User: The target is an SRPBCC domain-containing protein from Colletotrichum.

Target sequence: MVFSNSVSAEIEIKASPADVRSVFLDFQRYKDWSQGWTLTPMEAGKNPSDLKDGDQIQAKMKDMTFKPVIKENTSDALHWVGSLPGIFTGRHQFYFKPSDVNPGGTRFVQAEDFSGLFAFLMAPGWSFRDKTLAGWNEFNADLKKEVERRPL

Starting minibinder: DDEFSPEQLKLLKAAAKVLKEYAEEHGIDTDIDLDFFEDDDNEEDQEIFAALFMKLFAKVFSAVNQ

Every structure and outcome here is a prediction, with no binding measurements behind it.

What happens with L12->A in the binder?

Model: The design underperforms in silico by a wide margin. L12, in the binder's first helix, lies against the target's W126 and F128, and with alanine there is no reliable model of the complex. A methyl group is probably too small to fill the space beside those rings. The starting design remains the baseline.

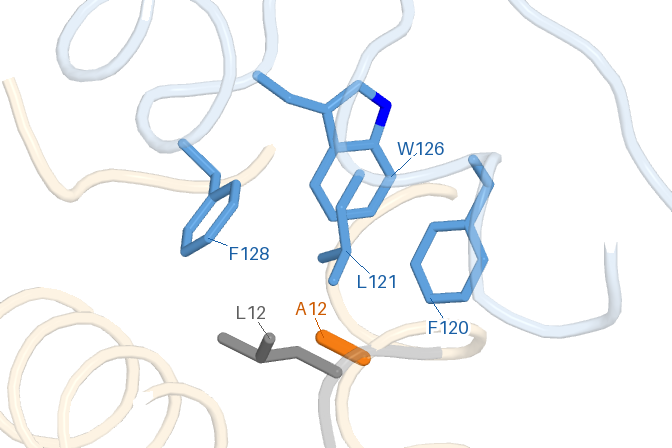
L12->A beside target F120, L121, W126 and F128, with the old side chain gray, the new one orange and target residues blue. These views use one predicted model apiece and draw its polar contacts as dashes; the text goes by what most predictions agree on, which may be fewer bonds.

User: What about L11->E with N65->H?

Model: The predicted effect is neutral, so neither is kept. In the first helix, E11 touches target F120 and W126 just as leucine does. At the end of the third helix, N65 only grazes target F66 and K67, whereas histidine rests against them and hydrogen-bonds to the backbone of target S83. Both positions may be tolerant, or a gain may cancel a loss.

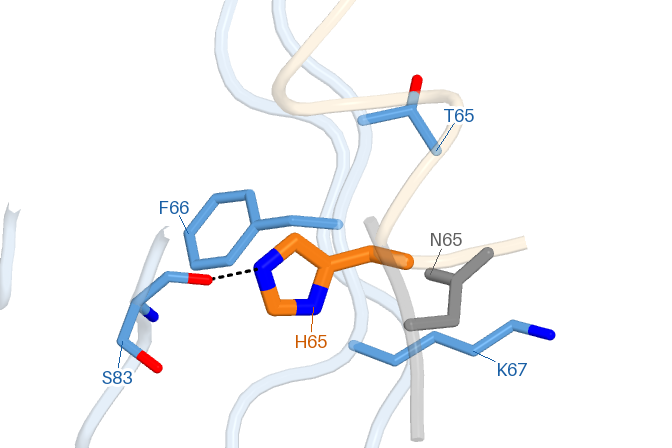
N65->H with target T65, F66, K67 and S83.

User: And V60->T with S62->Q?

Model: This design outperforms the baseline in silico and replaces it. Both positions are in the third helix. Threonine, shaped like valine but more polar, keeps the contact with target L84. S62 hydrogen-bonds to the backbone of target T65, while the longer glutamine lies against that residue. These modest changes do not clearly explain the gain, and neither substitution can be credited alone.

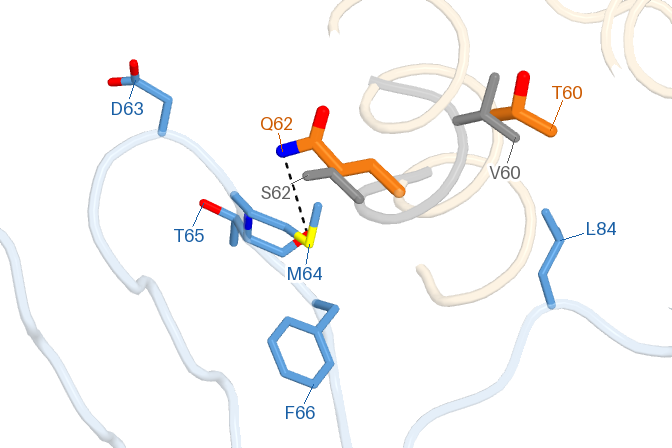
V60->T and S62->Q near target M64, T65, F66 and L84.

User: What does A63->L do?

Model: It performs about the same in silico, and alanine stays. Neither side chain at this third-helix position makes lasting contact with the target, so the extra bulk seems to have nothing to engage. Nearby, target P85 trades its contact with binder V64 for one with Y22.

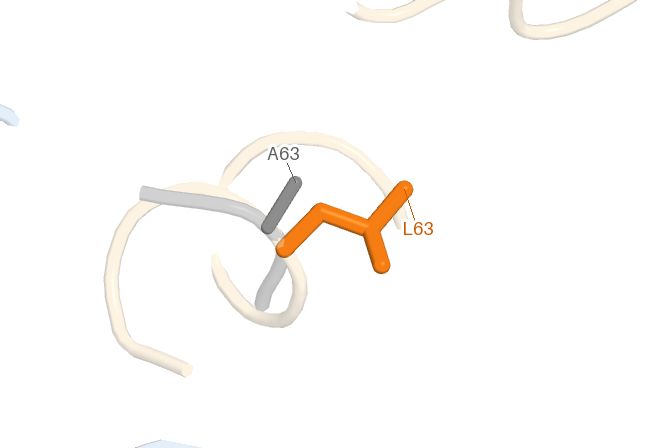
A63->L, with no target residue near enough to draw.

User: How does L12->F compare?

Model: Its predicted effect is negative, so leucine stays. In the current baseline L12 touches target F128, and phenylalanine reaches L121 and W126 as well. However, binder L11 loses target W126, and binder F53 loses target F128. The ring probably crowds its neighbors. Together with the alanine result, this suggests a space suited to a medium-sized hydrophobic side chain.

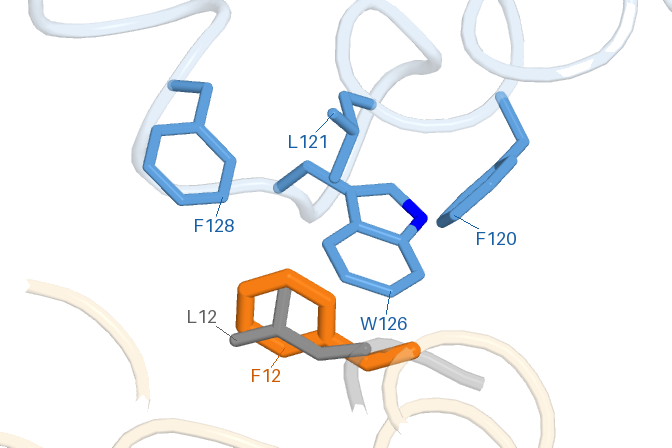
L12->F among target F120, L121, W126 and F128.

User: What about T60->Y with F61->H?

Model: The pair underperforms badly in silico and is dropped. In the baseline, T60 touches target L84, and F61 spreads over target M64, F66, G82, S83 and L84. The new design yields no dependable bound structure. Tyrosine may be too bulky at 60, or histidine too small and polar at 61, but the two cannot be separated.

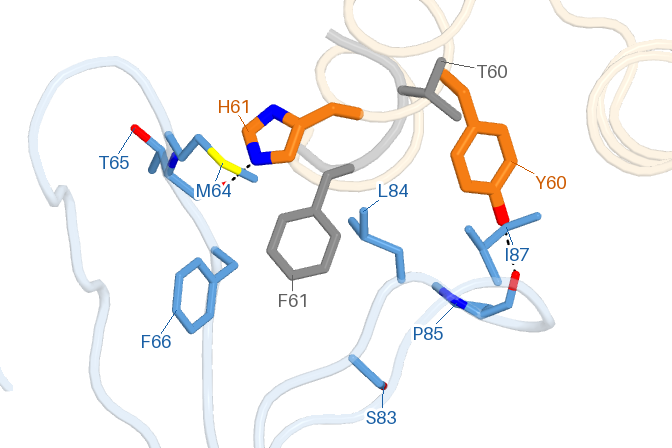
T60->Y and F61->H near target M64, F66, S83, L84, P85 and I87.

User: And Y22->Q?

Model: The predicted effect is negative, and tyrosine is retained. From the first helix, Y22 leans on target L84 and I87 and hydrogen-bonds to the backbone of P85. Glutamine keeps only I87. It can form hydrogen bonds too, but probably lacks the reach and broad face that tyrosine offers this hydrophobic stretch.

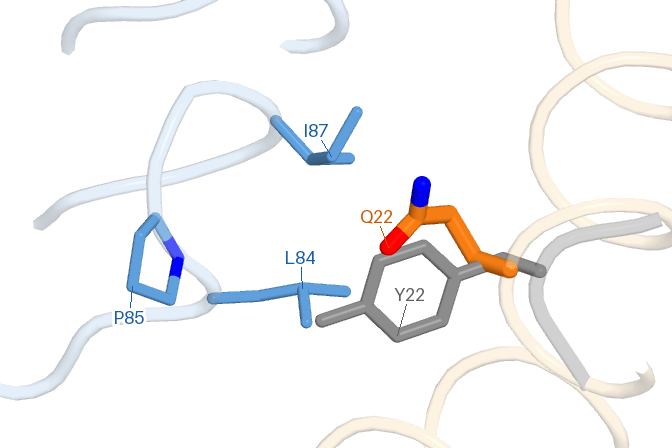
Y22->Q with target L84, P85 and I87.

User: How do D2->F and V18->Y fare?

Model: Together they outperform in silico, giving a new baseline. D2, in the binder's opening loop, has no lasting target contact, whereas phenylalanine settles against target S127, F128 and K131. In the first helix, V18 touches only target F118, and tyrosine adds I87 and L117. Binder E3 gives up its salt bridge to target K131 and now hydrogen-bonds to S127 through its backbone. Both rings plausibly cover more nonpolar surface, though their separate shares are unknown.

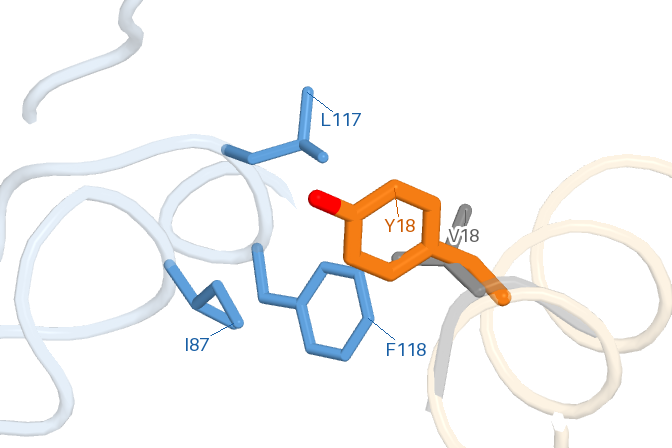
V18->Y with target I87, L117 and F118.

User: What if F2->D and Q62->S restore those starting residues?

Model: That design underperforms in silico, so F2 and Q62 stay. Aspartate lets go of target S127, F128 and K131, and the backbone hydrogen bond from binder E3 disappears. Serine hydrogen-bonds to the backbone of target T65, as glutamine does in this baseline, but no longer nestles against it. The larger contact loss points toward position 2, without isolating it.

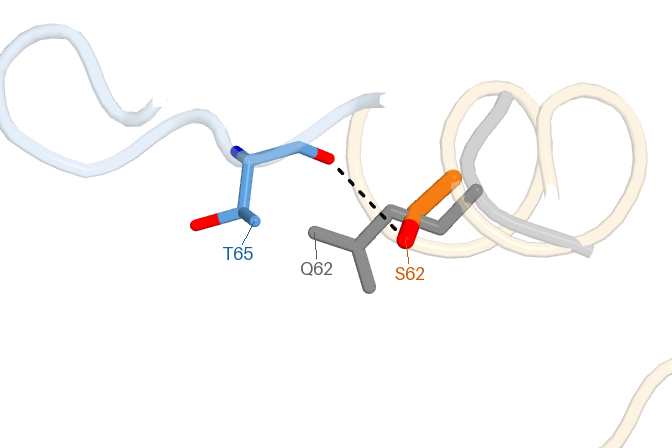
Q62->S beside target T65.

User: What does F57->V do?

Model: The predicted effect is strongly negative, and it is not adopted. F57 reaches from the third helix to target M64 and F88, while valine holds no lasting contact. Binder Y22 also loses target L84. The short side chain likely leaves a hydrophobic gap, and a new hydrogen bond from the binder's N65 backbone to target Q56 does not make up the difference.

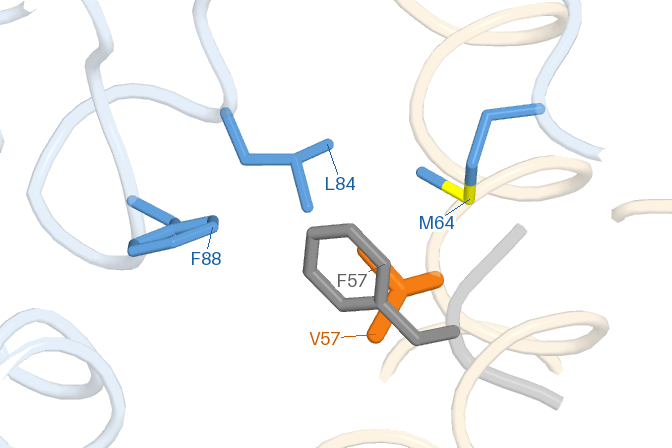
F57->V with target M64, L84 and F88.

User: And F4->Y with V64->L?

Model: They underperform in silico, leaving the baseline unchanged. F4, in the opening loop, lies against target W126 and F128. Tyrosine keeps W126 and hydrogen-bonds to S127 but loses F128, while binder F2 loses target F128 and K131. In the third helix, L64 adds target P85 to valine's contact with L84. The hydroxyl may pull the loop out of place, although the leucine could also be responsible.

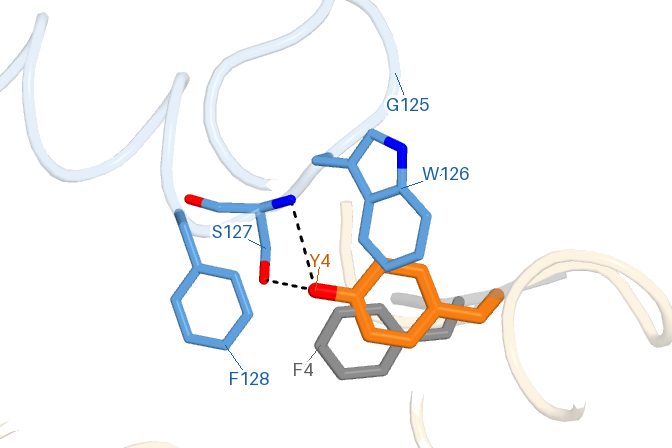
F4->Y with target G125, W126, S127 and F128.

User: What about V64->K alone?

Model: Its predicted effect is negative, so valine remains. Lysine still touches target L84, and the binder's last residues gain hydrogen bonds to the backbone of target K67 and S83, but binder Q62 loses its bond to target T65. The contacts give no clear explanation. A compact side chain may suit this spot, which would also fit the design carrying leucine.

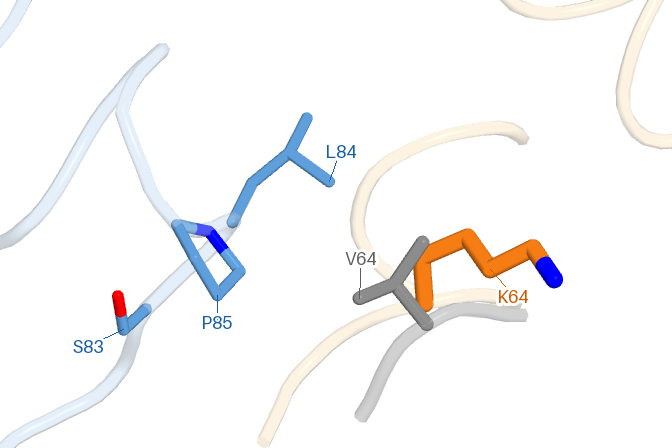
V64->K near target S83, L84 and P85.

User: How does F4->L do?

Model: It underperforms sharply in silico and is discarded. Leucine only brushes target W126 and misses F128, and binder F2 comes away from target S127, F128 and K131. As with the tyrosine design, losing F128 at position 4 coincides with F2 slipping. This suggests that phenylalanine at 4 seats the whole loop, and that being hydrophobic is not enough.

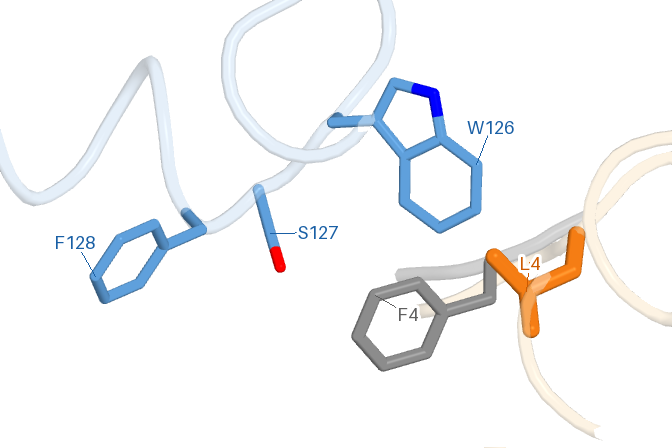
F4->L with target W126, S127 and F128.

User: What about Q8->D with N65->Q?

Model: The predicted effect is large and negative, so both are dropped. Q8, in the first helix, rests on target W126 and hydrogen-bonds to the backbone of G125. Binder N65 bonds to the backbone of target S83 in this baseline. With both substitutions, the complex cannot be modelled with confidence. Aspartate is shorter than glutamine and lacks its hydrogen-bond donor, making position 8 a plausible cause, but an unconfirmed one.

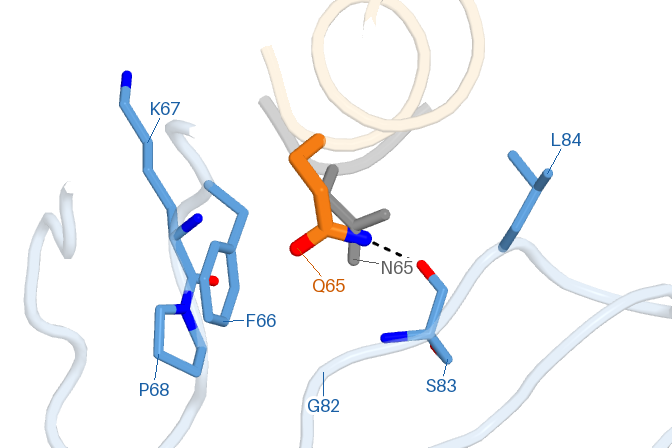
N65->Q near target F66, K67, P68, G82, S83 and L84.

User: And A15->F?

Model: This design falls far short of the baseline in silico, and alanine stays. A15 sits in the first helix against target F118, and phenylalanine leaves no trustworthy placement of the binder. The helix probably approaches the target too closely here to admit a ring.

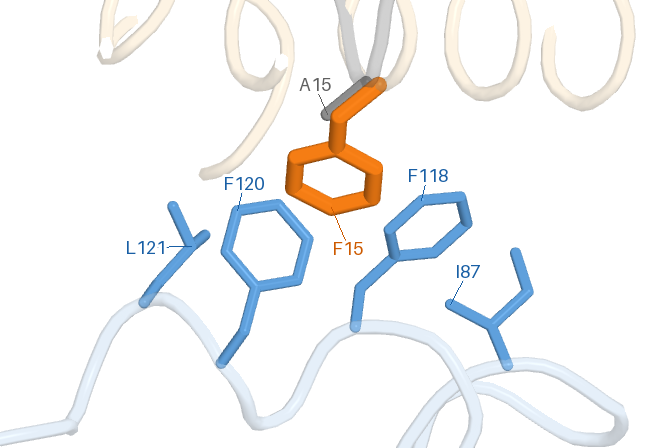
A15->F among target I87, F118, F120 and L121.

User: What happens with Y18->V and A50->F?

Model: The pair underperforms heavily in silico and is not kept. Valine retains target L117 but loses tyrosine's contacts with I87 and F118. In the third helix, A50 makes no lasting contact, whereas phenylalanine reaches target W126. Meanwhile, binder F2 loses target S127, F128 and K131. The new ring may displace the opening loop, the smaller residue at 18 may cover too little, or both.

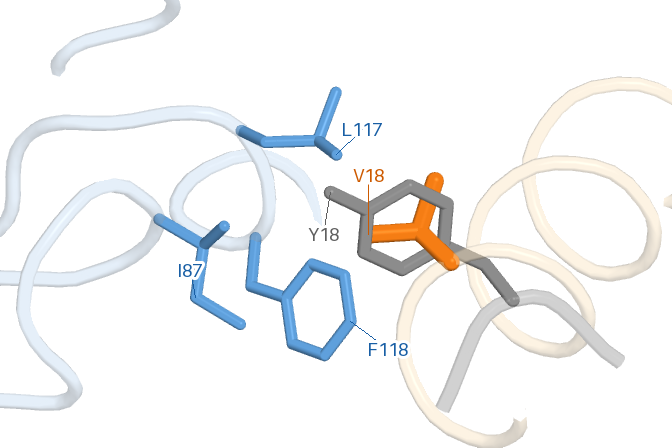
Y18->V with target I87, L117 and F118.

User: What does F61->Y do?

Model: The predicted effect is positive, and this becomes the baseline. Tyrosine keeps phenylalanine's contacts with target F66, G82 and S83, and adds K67, including a hydrogen bond to its backbone. Target L84 passes from position 61 to binder F57, and binder Q62 leaves target T65. The gain likely comes from keeping a large ring while giving the target backbone a hydroxyl partner.

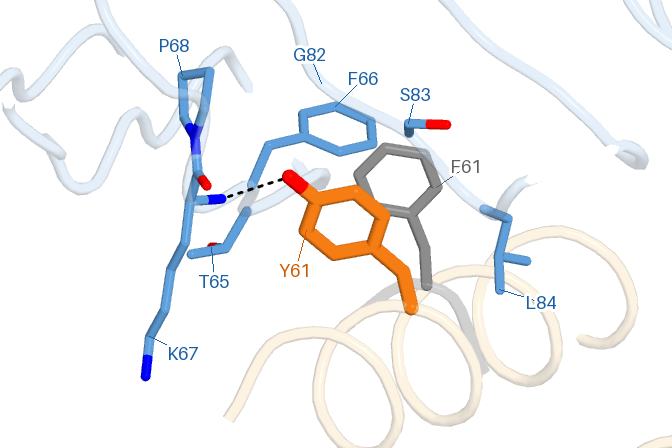
F61->Y with target F66, K67, G82, S83 and L84.

User: And F2->Y with L11->V?

Model: They underperform in silico, so the baseline stands. Tyrosine touches target S127, F128 and K131 just as phenylalanine does. Valine keeps target F120 but loses leucine's contact with W126. Reach may matter at position 11, since glutamate keeps both partners in a design with a neutral outcome, but a cost from Y2 cannot be excluded.

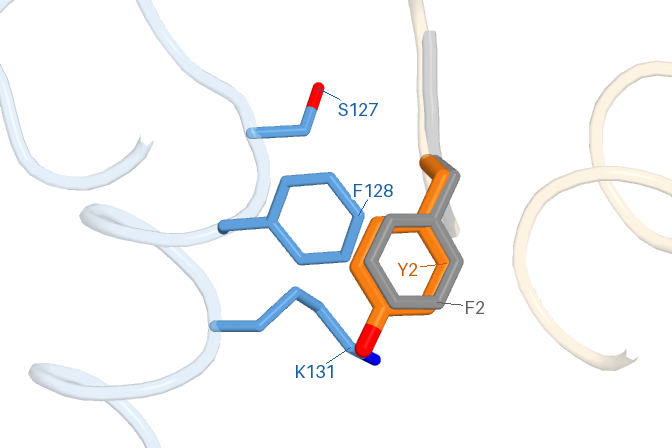
F2->Y with target S127, F128 and K131.

User: Which design is best overall, and what does this target want from a binder?

Model: The best carries D2->F, V18->Y, V60->T, F61->Y and S62->Q. It far outperforms the starting design in silico, and its interface is predicted with confidence.

Final sequence: DFEFSPEQLKLLKAAAKYLKEYAEEHGIDTDIDLDFFEDDDNEEDQEIFAALFMKLFAKTYQAVNQ

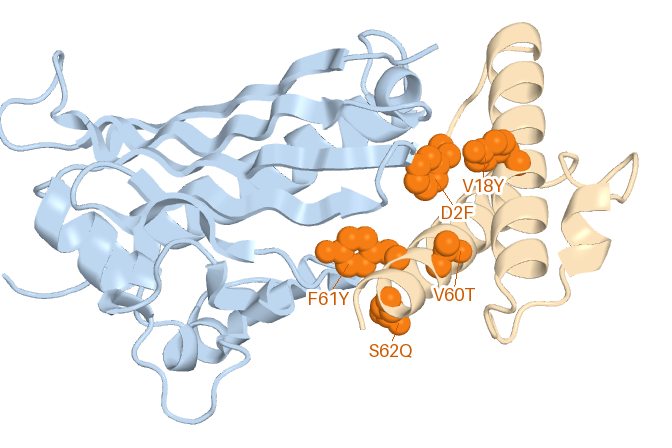
The whole final complex, with the target pale blue, the binder pale orange and side chains that differ from the start as orange spheres.

The predictions favor well-fitted hydrophobic side chains across an aromatic-rich surface. Around target W126 and F128, they favor phenylalanine at binder position 4 and leucine at 12. Along target I87, L117 and F118, they favor a small residue at 15 and tyrosine at 22. In the third helix, they favor phenylalanine at 57 against target M64 and F88, tyrosine at 61 bonding to the target's K67 backbone, and compact valine at 64.

Support for binder F2, Y18, T60 and Q62 comes only from paired substitutions, as does the case for keeping Q8 and a long side chain at 11. Q62 has no lasting target contact in the final model.

The predictions argue against shrinking positions 4, 12 or 57, putting rings at 12 or 15, replacing the ring at 22 with glutamine, or placing lysine at 64. Bulk at 63 brings no predicted benefit. Extra contacts seem to help only when neighboring residues keep their hold on the target's aromatic rings.